Researcher: The target is an SprT-like family protein from Aquiluna.

Target sequence: MQERVIELAAKLFQQHGIVNYSFGFDRAIRRAGVCNYRDKRITLSKHLVLTGDLHQIEQVLLHEIAHALCGEGAGHGAIWKNKATELGYLHQRIDGNQIARESARYLGVCPGGHEHFRSRKPTSLLSCKHCAPKFSRRHLIDWSLR

Starting binder: MLSVAQQIEELIRAIRELEQELRDARRNGGRMSRADREEKEIQIRNFVAMLRLVLEANGLSPEDLR

Structure prediction before any mutation:
Amino acid sequence: MQERVIELAAKLFQQHGIVNYSFGFDRAIRRAGVCNYRDKRITLSKHLVLTGDLHQIEQVLLHEIAHALCGEGAGHGAIWKNKATELGYLHQRIDGNQIARESARYLGVCPGGHEHFRSRKPTSLLSCKHCAPKFSRRHLIDWSLR
Amino acid sequence: MLSVAQQIEELIRAIRELEQELRDARRNGGRMSRADREEKEIQIRNFVAMLRLVLEANGLSPEDLR
Repeated sequence: MQERVIELAAKLFQQHGIVNYSFGFDRAIRRAGVCNYRDKRITLSKHLVLTGDLHQIEQVLLHEIAHALCGEGAGHGAIWKNKATELGYLHQRIDGNQIARESARYLGVCPGGHEHFRSRKPTSLLSCKHCAPKFSRRHLIDWSLR
Repeated sequence: MLSVAQQIEELIRAIRELEQELRDARRNGGRMSRADREEKEIQIRNFVAMLRLVLEANGLSPEDLR
């Protein structure tokens, strides 16, 4: 999977004229990709790569390539949005819960059957907020190694 | 946007710099962390792939660079 993503990134970088950017992976859980303007480096979360969803991976790459093309000052404004659309980015939310589900080492299940995901075993008792908004021993999450 | 010649020059320079960094780390006590070495190897593979694609898009081959 990583090799396929490296080749996909090279293809997209060449196609869109940013061959001066390096590519790599990072350990981010909360973000799918990053464009670092100072270092001219685009990284993807290893957790996103583990999903194996090449369409979603391509969409994140296009999002970051648009940042590289538009520069740091553009943010997510109109210039960036127009460029991203031109590249084929669909402007759909990248689901951070999907990334966590595919990569988390621990699965937690509440009595109501709701699933929760963590990279580390929680050190305190947690209850399911889907079942009740405040902490409740009736809805404790039971954690196990995946 | 960089010209094709500029793109090729930038890619070759980036690859050479990364390869030199790996060689220097080996000489200077032989210790670059495994993670740092792997990251630079990924960067090299990506730049080599980009160089190949730039050459192919312009009807060139690696032999045309020597």

Modeller: Every structure and binding effect here is computed, not measured.

Researcher: What does L11→F/E39→S/A57→R do to the binder?

Modeller: It is computed to be highly unfavorable, and no reliable complex emerges. In the starting design, L11 on the first helix rests against target V19, while E39 on the second forms a salt bridge with target R41. Serine cannot keep that bridge, but any of the three changes could be responsible.

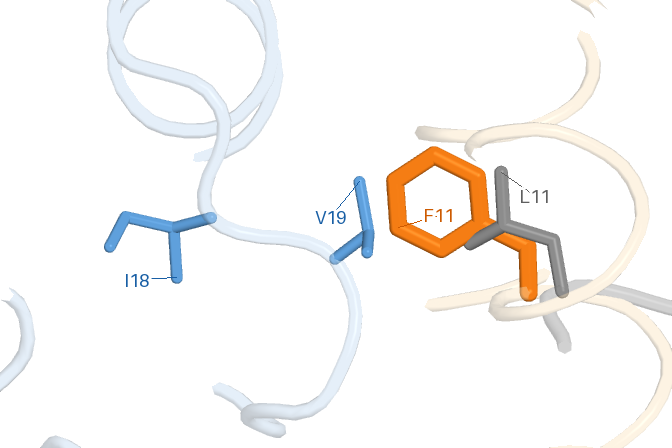
L11→F beside target I18 and V19, with the old side chain gray, the new one orange and target residues blue. In every panel, a dashed line is a polar contact in that particular model; the text counts only contacts that most of the models share.

Researcher: And L11→F/F47→G/V54→L?

Modeller: This candidate also scores far below the start, with its placement uncertain. Binder F47 lies against target Y21 and S22, where a loop runs into a strand. Glycine removes that ring and tends to destabilize helices, although the repeated F11 is another suspect.

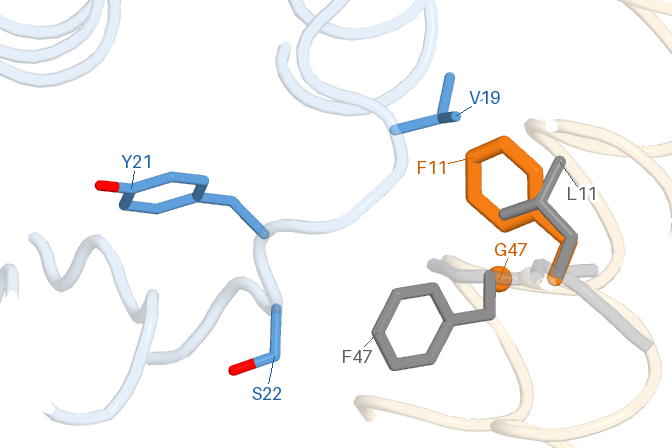
L11→F/F47→G overlaid on the earlier pose, near target V19, Y21 and S22.

Researcher: How does E39→D/L53→V/A57→V fare?

Modeller: It is a much poorer predicted binder, without a dependable pose. Binder L53 normally reaches A10, K11 and Q14 on the target helix. Valine is shorter and less suited to a helix, and aspartate shortens the reach toward target R41, so several explanations are plausible.

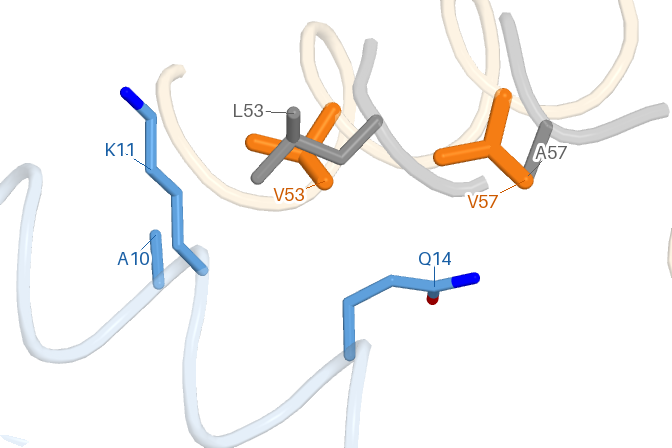
L53→V/A57→V facing target A10, K11 and Q14.

Researcher: What about A14→N/N46→Q/M50→V?

Modeller: That is predicted to strengthen binding, and it becomes the baseline. Binder A14 had no stable contact, whereas N14 hydrogen-bonds to the backbone of target V19. At 46, the longer glutamine trades a backbone hydrogen bond with target I6 for one with F23, and also meets F13. V50 gives up methionine's contacts with target F13 and V19, sitting against A10 and Q14. The new hydrogen bonds may help, but the changes share the credit.

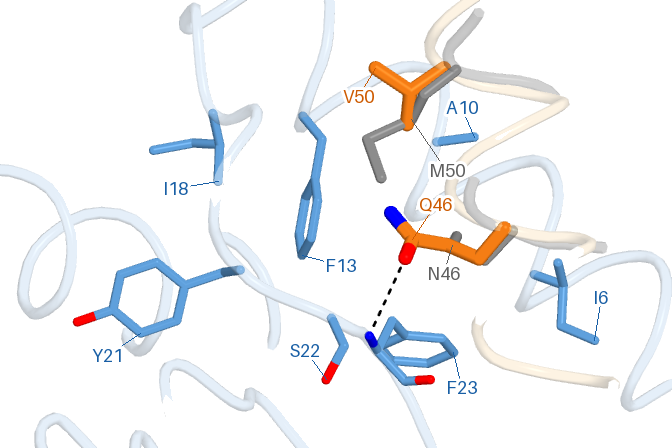
N46→Q/M50→V among target I6, A10, F13 and F23.

Researcher: From there, what does E10→A/E41→Q/A49→I give?

Modeller: It scores above the baseline and replaces it. Binder A49 only grazed target A10, but isoleucine packs against both A10 and E7, plausibly burying more of that helix. At binder position 10, alanine keeps the contact with target V19 and drops the one with N20. Position 41 has no lasting target contact before or after, so contacts cannot explain any part it plays.

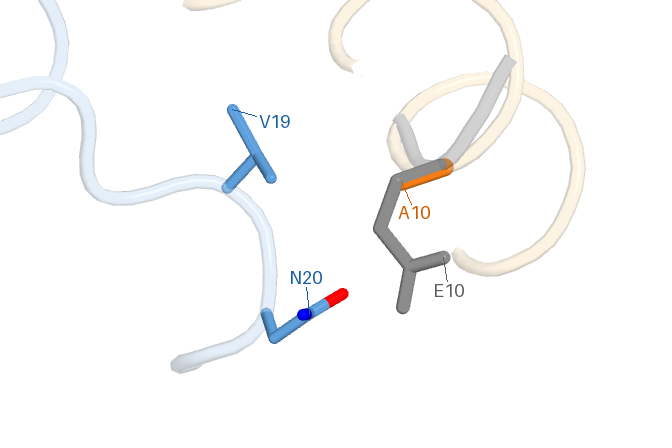
E10→A next to target V19 and N20.

Researcher: And E39→A/V50→N?

Modeller: The pair is a better predicted binder, so both changes carry forward. N50 leaves target A10, stays against Q14 and adds a hydrogen bond to the backbone of I18, which valine's side chain cannot make. Binder I42 gains contact with target F23, and binder R45 regains I6. A39 gives up the salt bridge to target R41, so that bridge appears dispensable here.

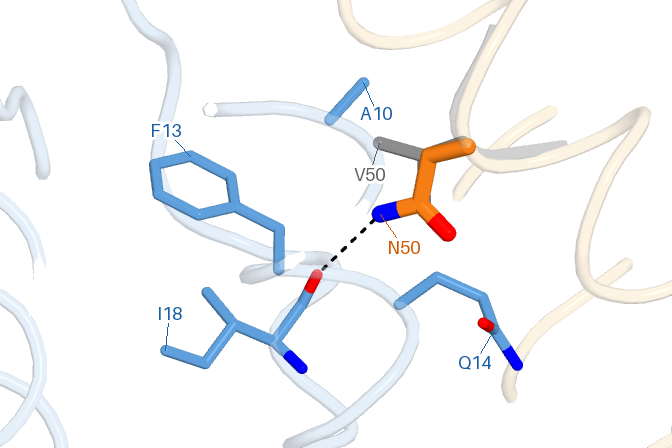
V50→N amid target A10, F13, Q14 and I18.

Researcher: What happens with L53→A/V54→L/A57→L, toward the end of the second helix?

Modeller: Predicted binding weakens sharply. A53 loses leucine's packing against target K11 and Q14. L57 picks up both, and L54 meets Q14, but the binder shifts. Its N-terminus now touches the target, while its I42 loses target I6, F23 and F25. The added contacts seem a poor exchange for that hydrophobic patch.

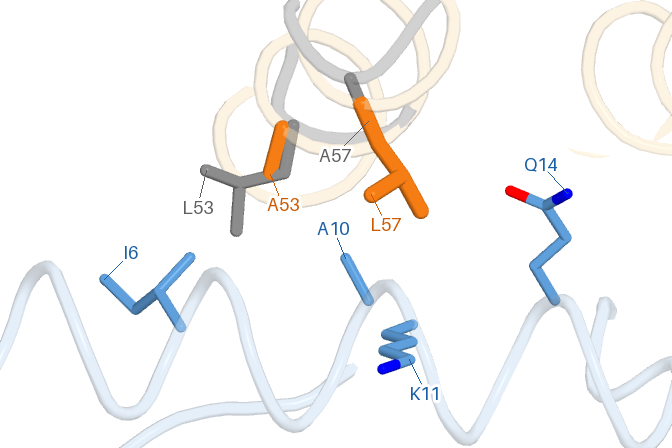
L53→A/A57→L near target I6, A10, K11 and Q14, with the old binder overlaid on the new pose.

Researcher: How about Q43→D/F47→Q/N50→L?

Modeller: That candidate scores far below the baseline. D43 keeps target S22 and adds a hydrogen bond to the F23 backbone. However, Q47 loses the ring's contact with target Y21 and only brushes S22. L50 touches target F13, Q14 and V19 but cannot bond to I18. Those losses probably outweigh the new bond.

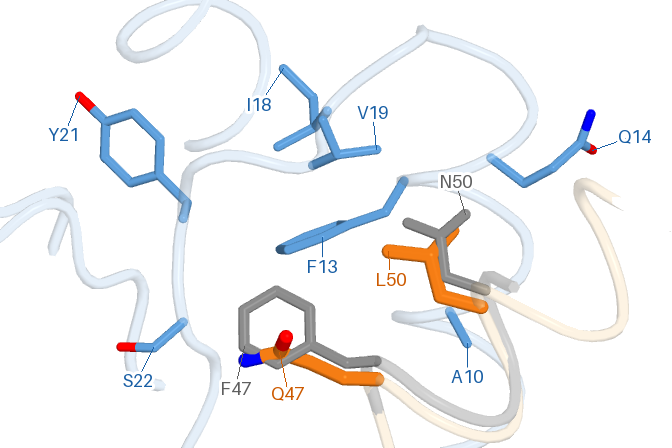
N50→L/F47→Q beside target F13, Q14, I18, V19, Y21 and S22.

Researcher: What is the result for R45→Q/I49→Y/V54→L?

Modeller: It is computed to be strongly unfavorable, and the docking is unresolved. Binder R45 pairs with target E3 and leans on I6, and neutral glutamine cannot keep the salt bridge. Tyrosine may also be too bulky where I49 meets target E7 and A10, but neither idea is tested alone.

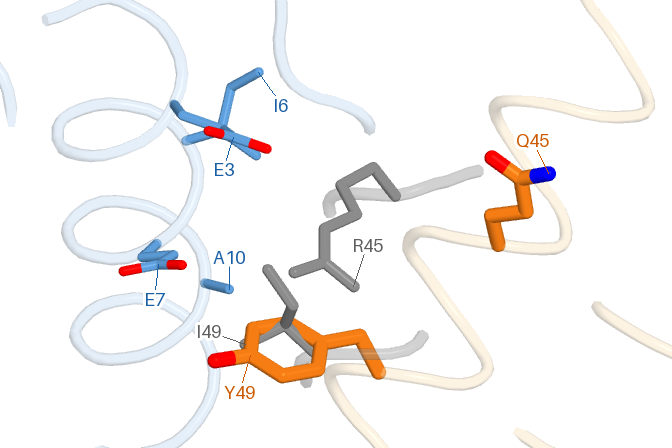
I49→Y/R45→Q along target E3, I6, E7 and A10.

Researcher: And Q43→Y/Q46→I?

Modeller: Predicted binding is essentially unchanged, so the baseline stays. Y43 extends from target S22 to F23 and R41, with a backbone hydrogen bond to S22. I46 keeps glutamine's contacts with target A10, F13 and F23, adding I6 and S22. Meanwhile, binder I42, R45 and I49 lose target F23, I6 and E7, respectively. The gains and losses may simply cancel.

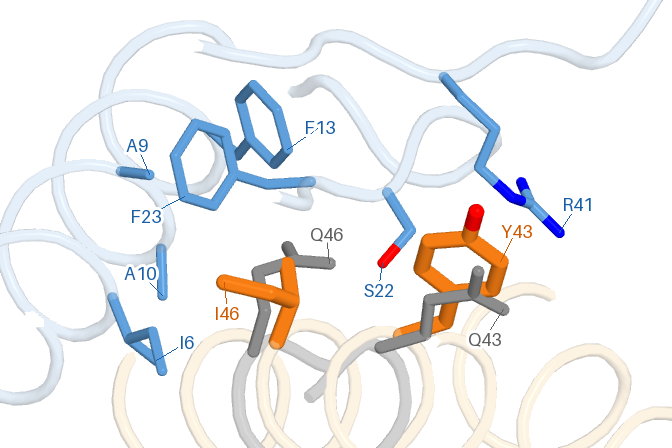
Q46→I/Q43→Y against target I6, A10, F13, S22, F23 and R41.

Researcher: What does F47→D/N50→Y do?

Modeller: It makes a far poorer predicted binder, for which no trustworthy arrangement appears. Aspartate puts a charge where the ring covered target Y21 and S22. Tyrosine is much larger than asparagine and is unlikely to reproduce its bond to the target I18 backbone. Either could disrupt the fit along this loop.

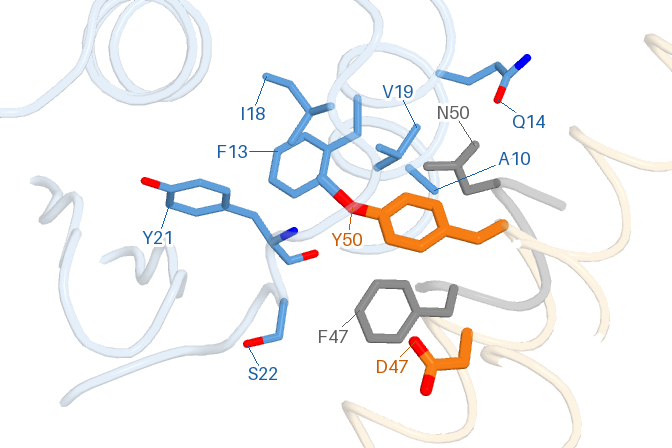
N50→Y/F47→D near target Q14, I18, V19, Y21 and S22.

Researcher: How does Q7→V/Q46→W compare?

Modeller: It scores well below the baseline, by a large margin. V7 touches target V19, just as glutamine did. W46 keeps its predecessor's partners and spreads onto target I6, A9 and S22, yet binder I42 loses I6, F23 and F25. I infer that the large ring pushes its neighbor off that patch, although V7 may contribute.

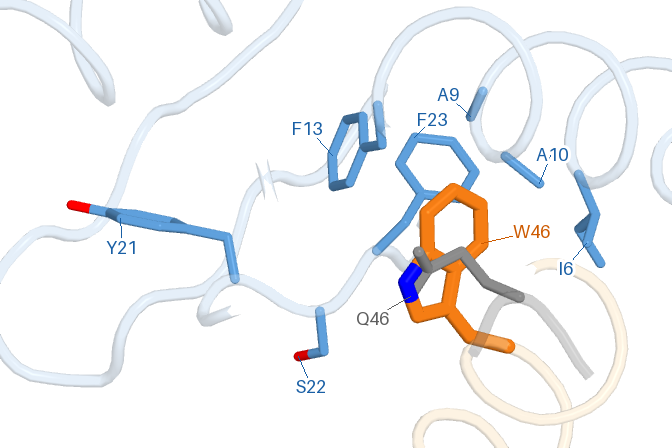
Q46→W among target I6, A9, A10, F13, S22 and F23.

Researcher: What about Q7→M/V54→M?

Modeller: These are predicted to weaken binding greatly, leaving no credible pose. In the baseline, binder Q7 rests on target V19 and V54 only skims target Q14. Methionine could in principle pack at either site, so the contacts do not explain the drop.

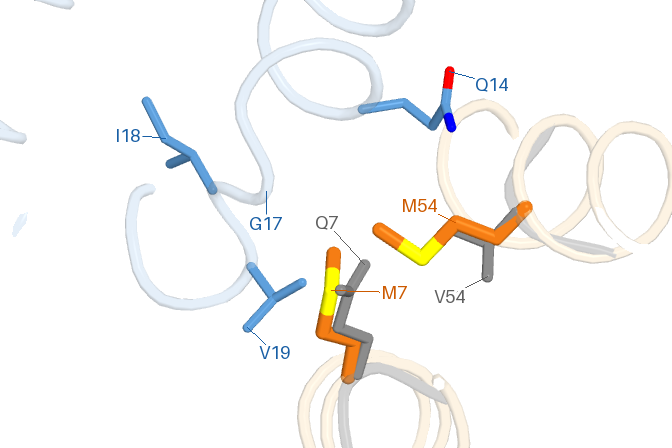
Q7→M/V54→M overlaid on the earlier pose, around target Q14, G17, I18 and V19.

Researcher: And N50→L/V54→A?

Modeller: The combination is computed to be very unfavorable. Position 54 grazes target Q14 with either side chain, which points toward position 50 without isolating it. L50 settles against target A10 and F13, giving up Q14 and the I18 hydrogen bond. Binder I42 also loses target F23, and R45 loses I6. Hydrophobic packing here seems not to replace the polar link.

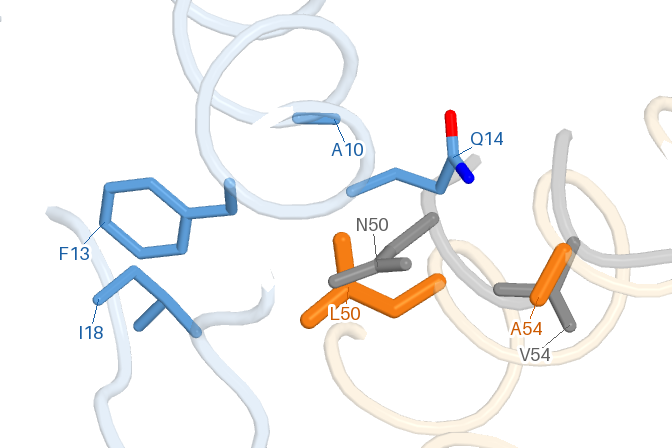
N50→L/V54→A beside target A10, F13, Q14 and I18.

Researcher: How does A10→W/L11→M/Q43→G turn out in the binder?

Modeller: It scores far below the baseline, and its position on the target is unclear. Binder A10 and L11 both sit against target V19, where tryptophan may not fit. Glycine removes the side chain that met target S22 and may loosen the second helix.

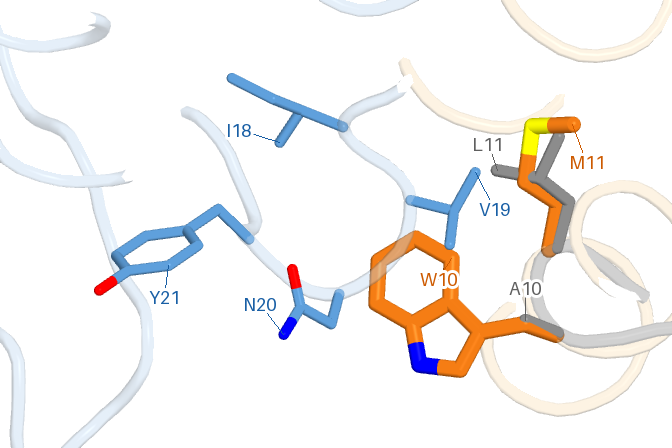
A10→W/L11→M overlaid on the earlier pose, by target I18, V19, N20 and Y21.

Researcher: What comes of R45→S/Q46→F/N50→I?

Modeller: This is a much poorer predicted binder. S45 loses both the target E3 salt bridge and the I6 contact. F46 covers more target surface, as tryptophan did, while binder I42 loses F23. I50 meets target A10, F13 and V19 instead of Q14 and the I18 backbone. The extra nonpolar contact apparently cannot compensate for the lost polar pairings.

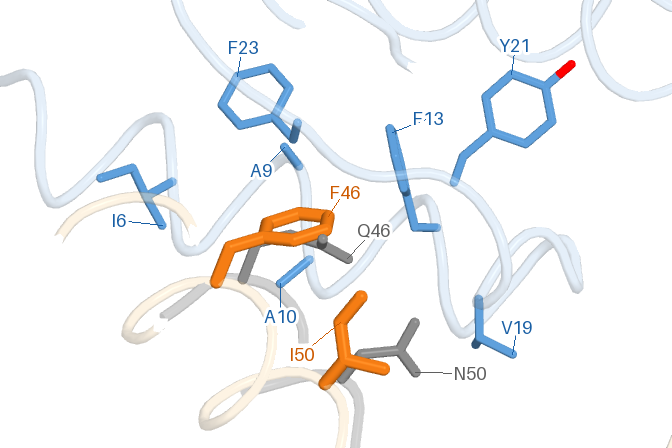
Q46→F/N50→I against target I6, A9, A10, F13, V19 and F23.

Researcher: And Q7→I/I49→M/L53→F?

Modeller: Binding is predicted to weaken substantially, with no well-defined complex. Binder Q7 meets target V19, while I49 and L53 follow the target helix from E7 to Q14. The replacements are all hydrophobic, so shape may matter, but the old contacts do not identify a cause.

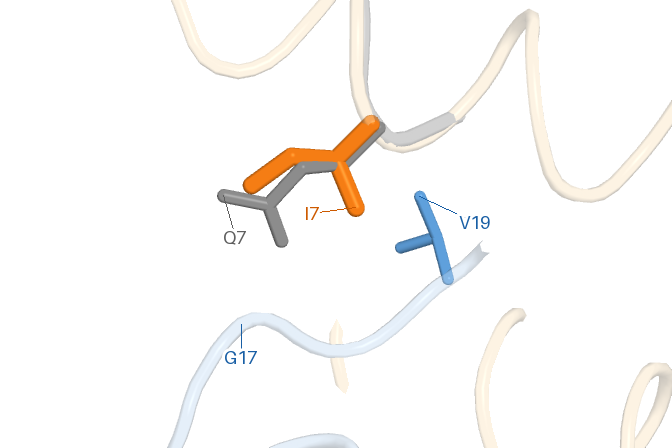
Q7→I overlaid on the earlier pose, near target G17 and V19.

Researcher: Which design comes out best overall?

Modeller: The one combining E10→A/A14→N/E39→A/E41→Q/N46→Q/A49→I/M50→N. It scores far above the start, and its interface is predicted with confidence.

Final binder: MLSVAQQIEALIRNIRELEQELRDARRNGGRMSRADREAKQIQIRQFVINLRLVLEANGLSPEDLR

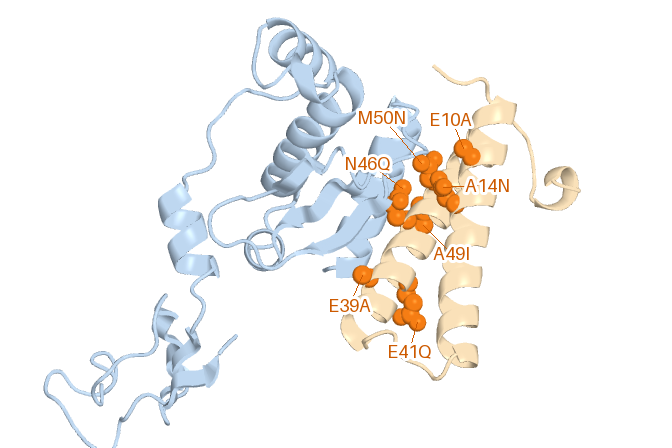
The final complex, with the target pale blue, the binder pale orange and side chains that differ from the start as orange spheres.

Researcher: So what does this target want from a binder?

Modeller: The predictions favor a second helix that spans the target's helix and neighboring strand with well-fitted hydrophobic side chains. Binder I42 covers target I6, F23 and F25, and F47 lies on Y21 and S22. I49 meets target E7 and A10, and L53 meets K11 and Q14. On the first helix, binder Q7, a small A10 and L11 gather around target V19.

They also favor precisely placed polar groups: binder N14 and N50 bonding to the target loop's backbone at V19 and I18, and a positive R45 opposite target E3. The salt bridge to target R41 appears optional. Binder positions 43 and 46 suit glutamine, though tyrosine and isoleucine together do about as well.

The predictions disfavor aromatic rings at binder position 46, replacing N50 with a hydrophobic residue, removing the F47 ring or R45 charge, shrinking L53, and adding bulk that draws I42 off its patch. Since changes came in groups, each preference is an inference, but additional contacts repeatedly fail to improve predicted binding when existing ones are lost.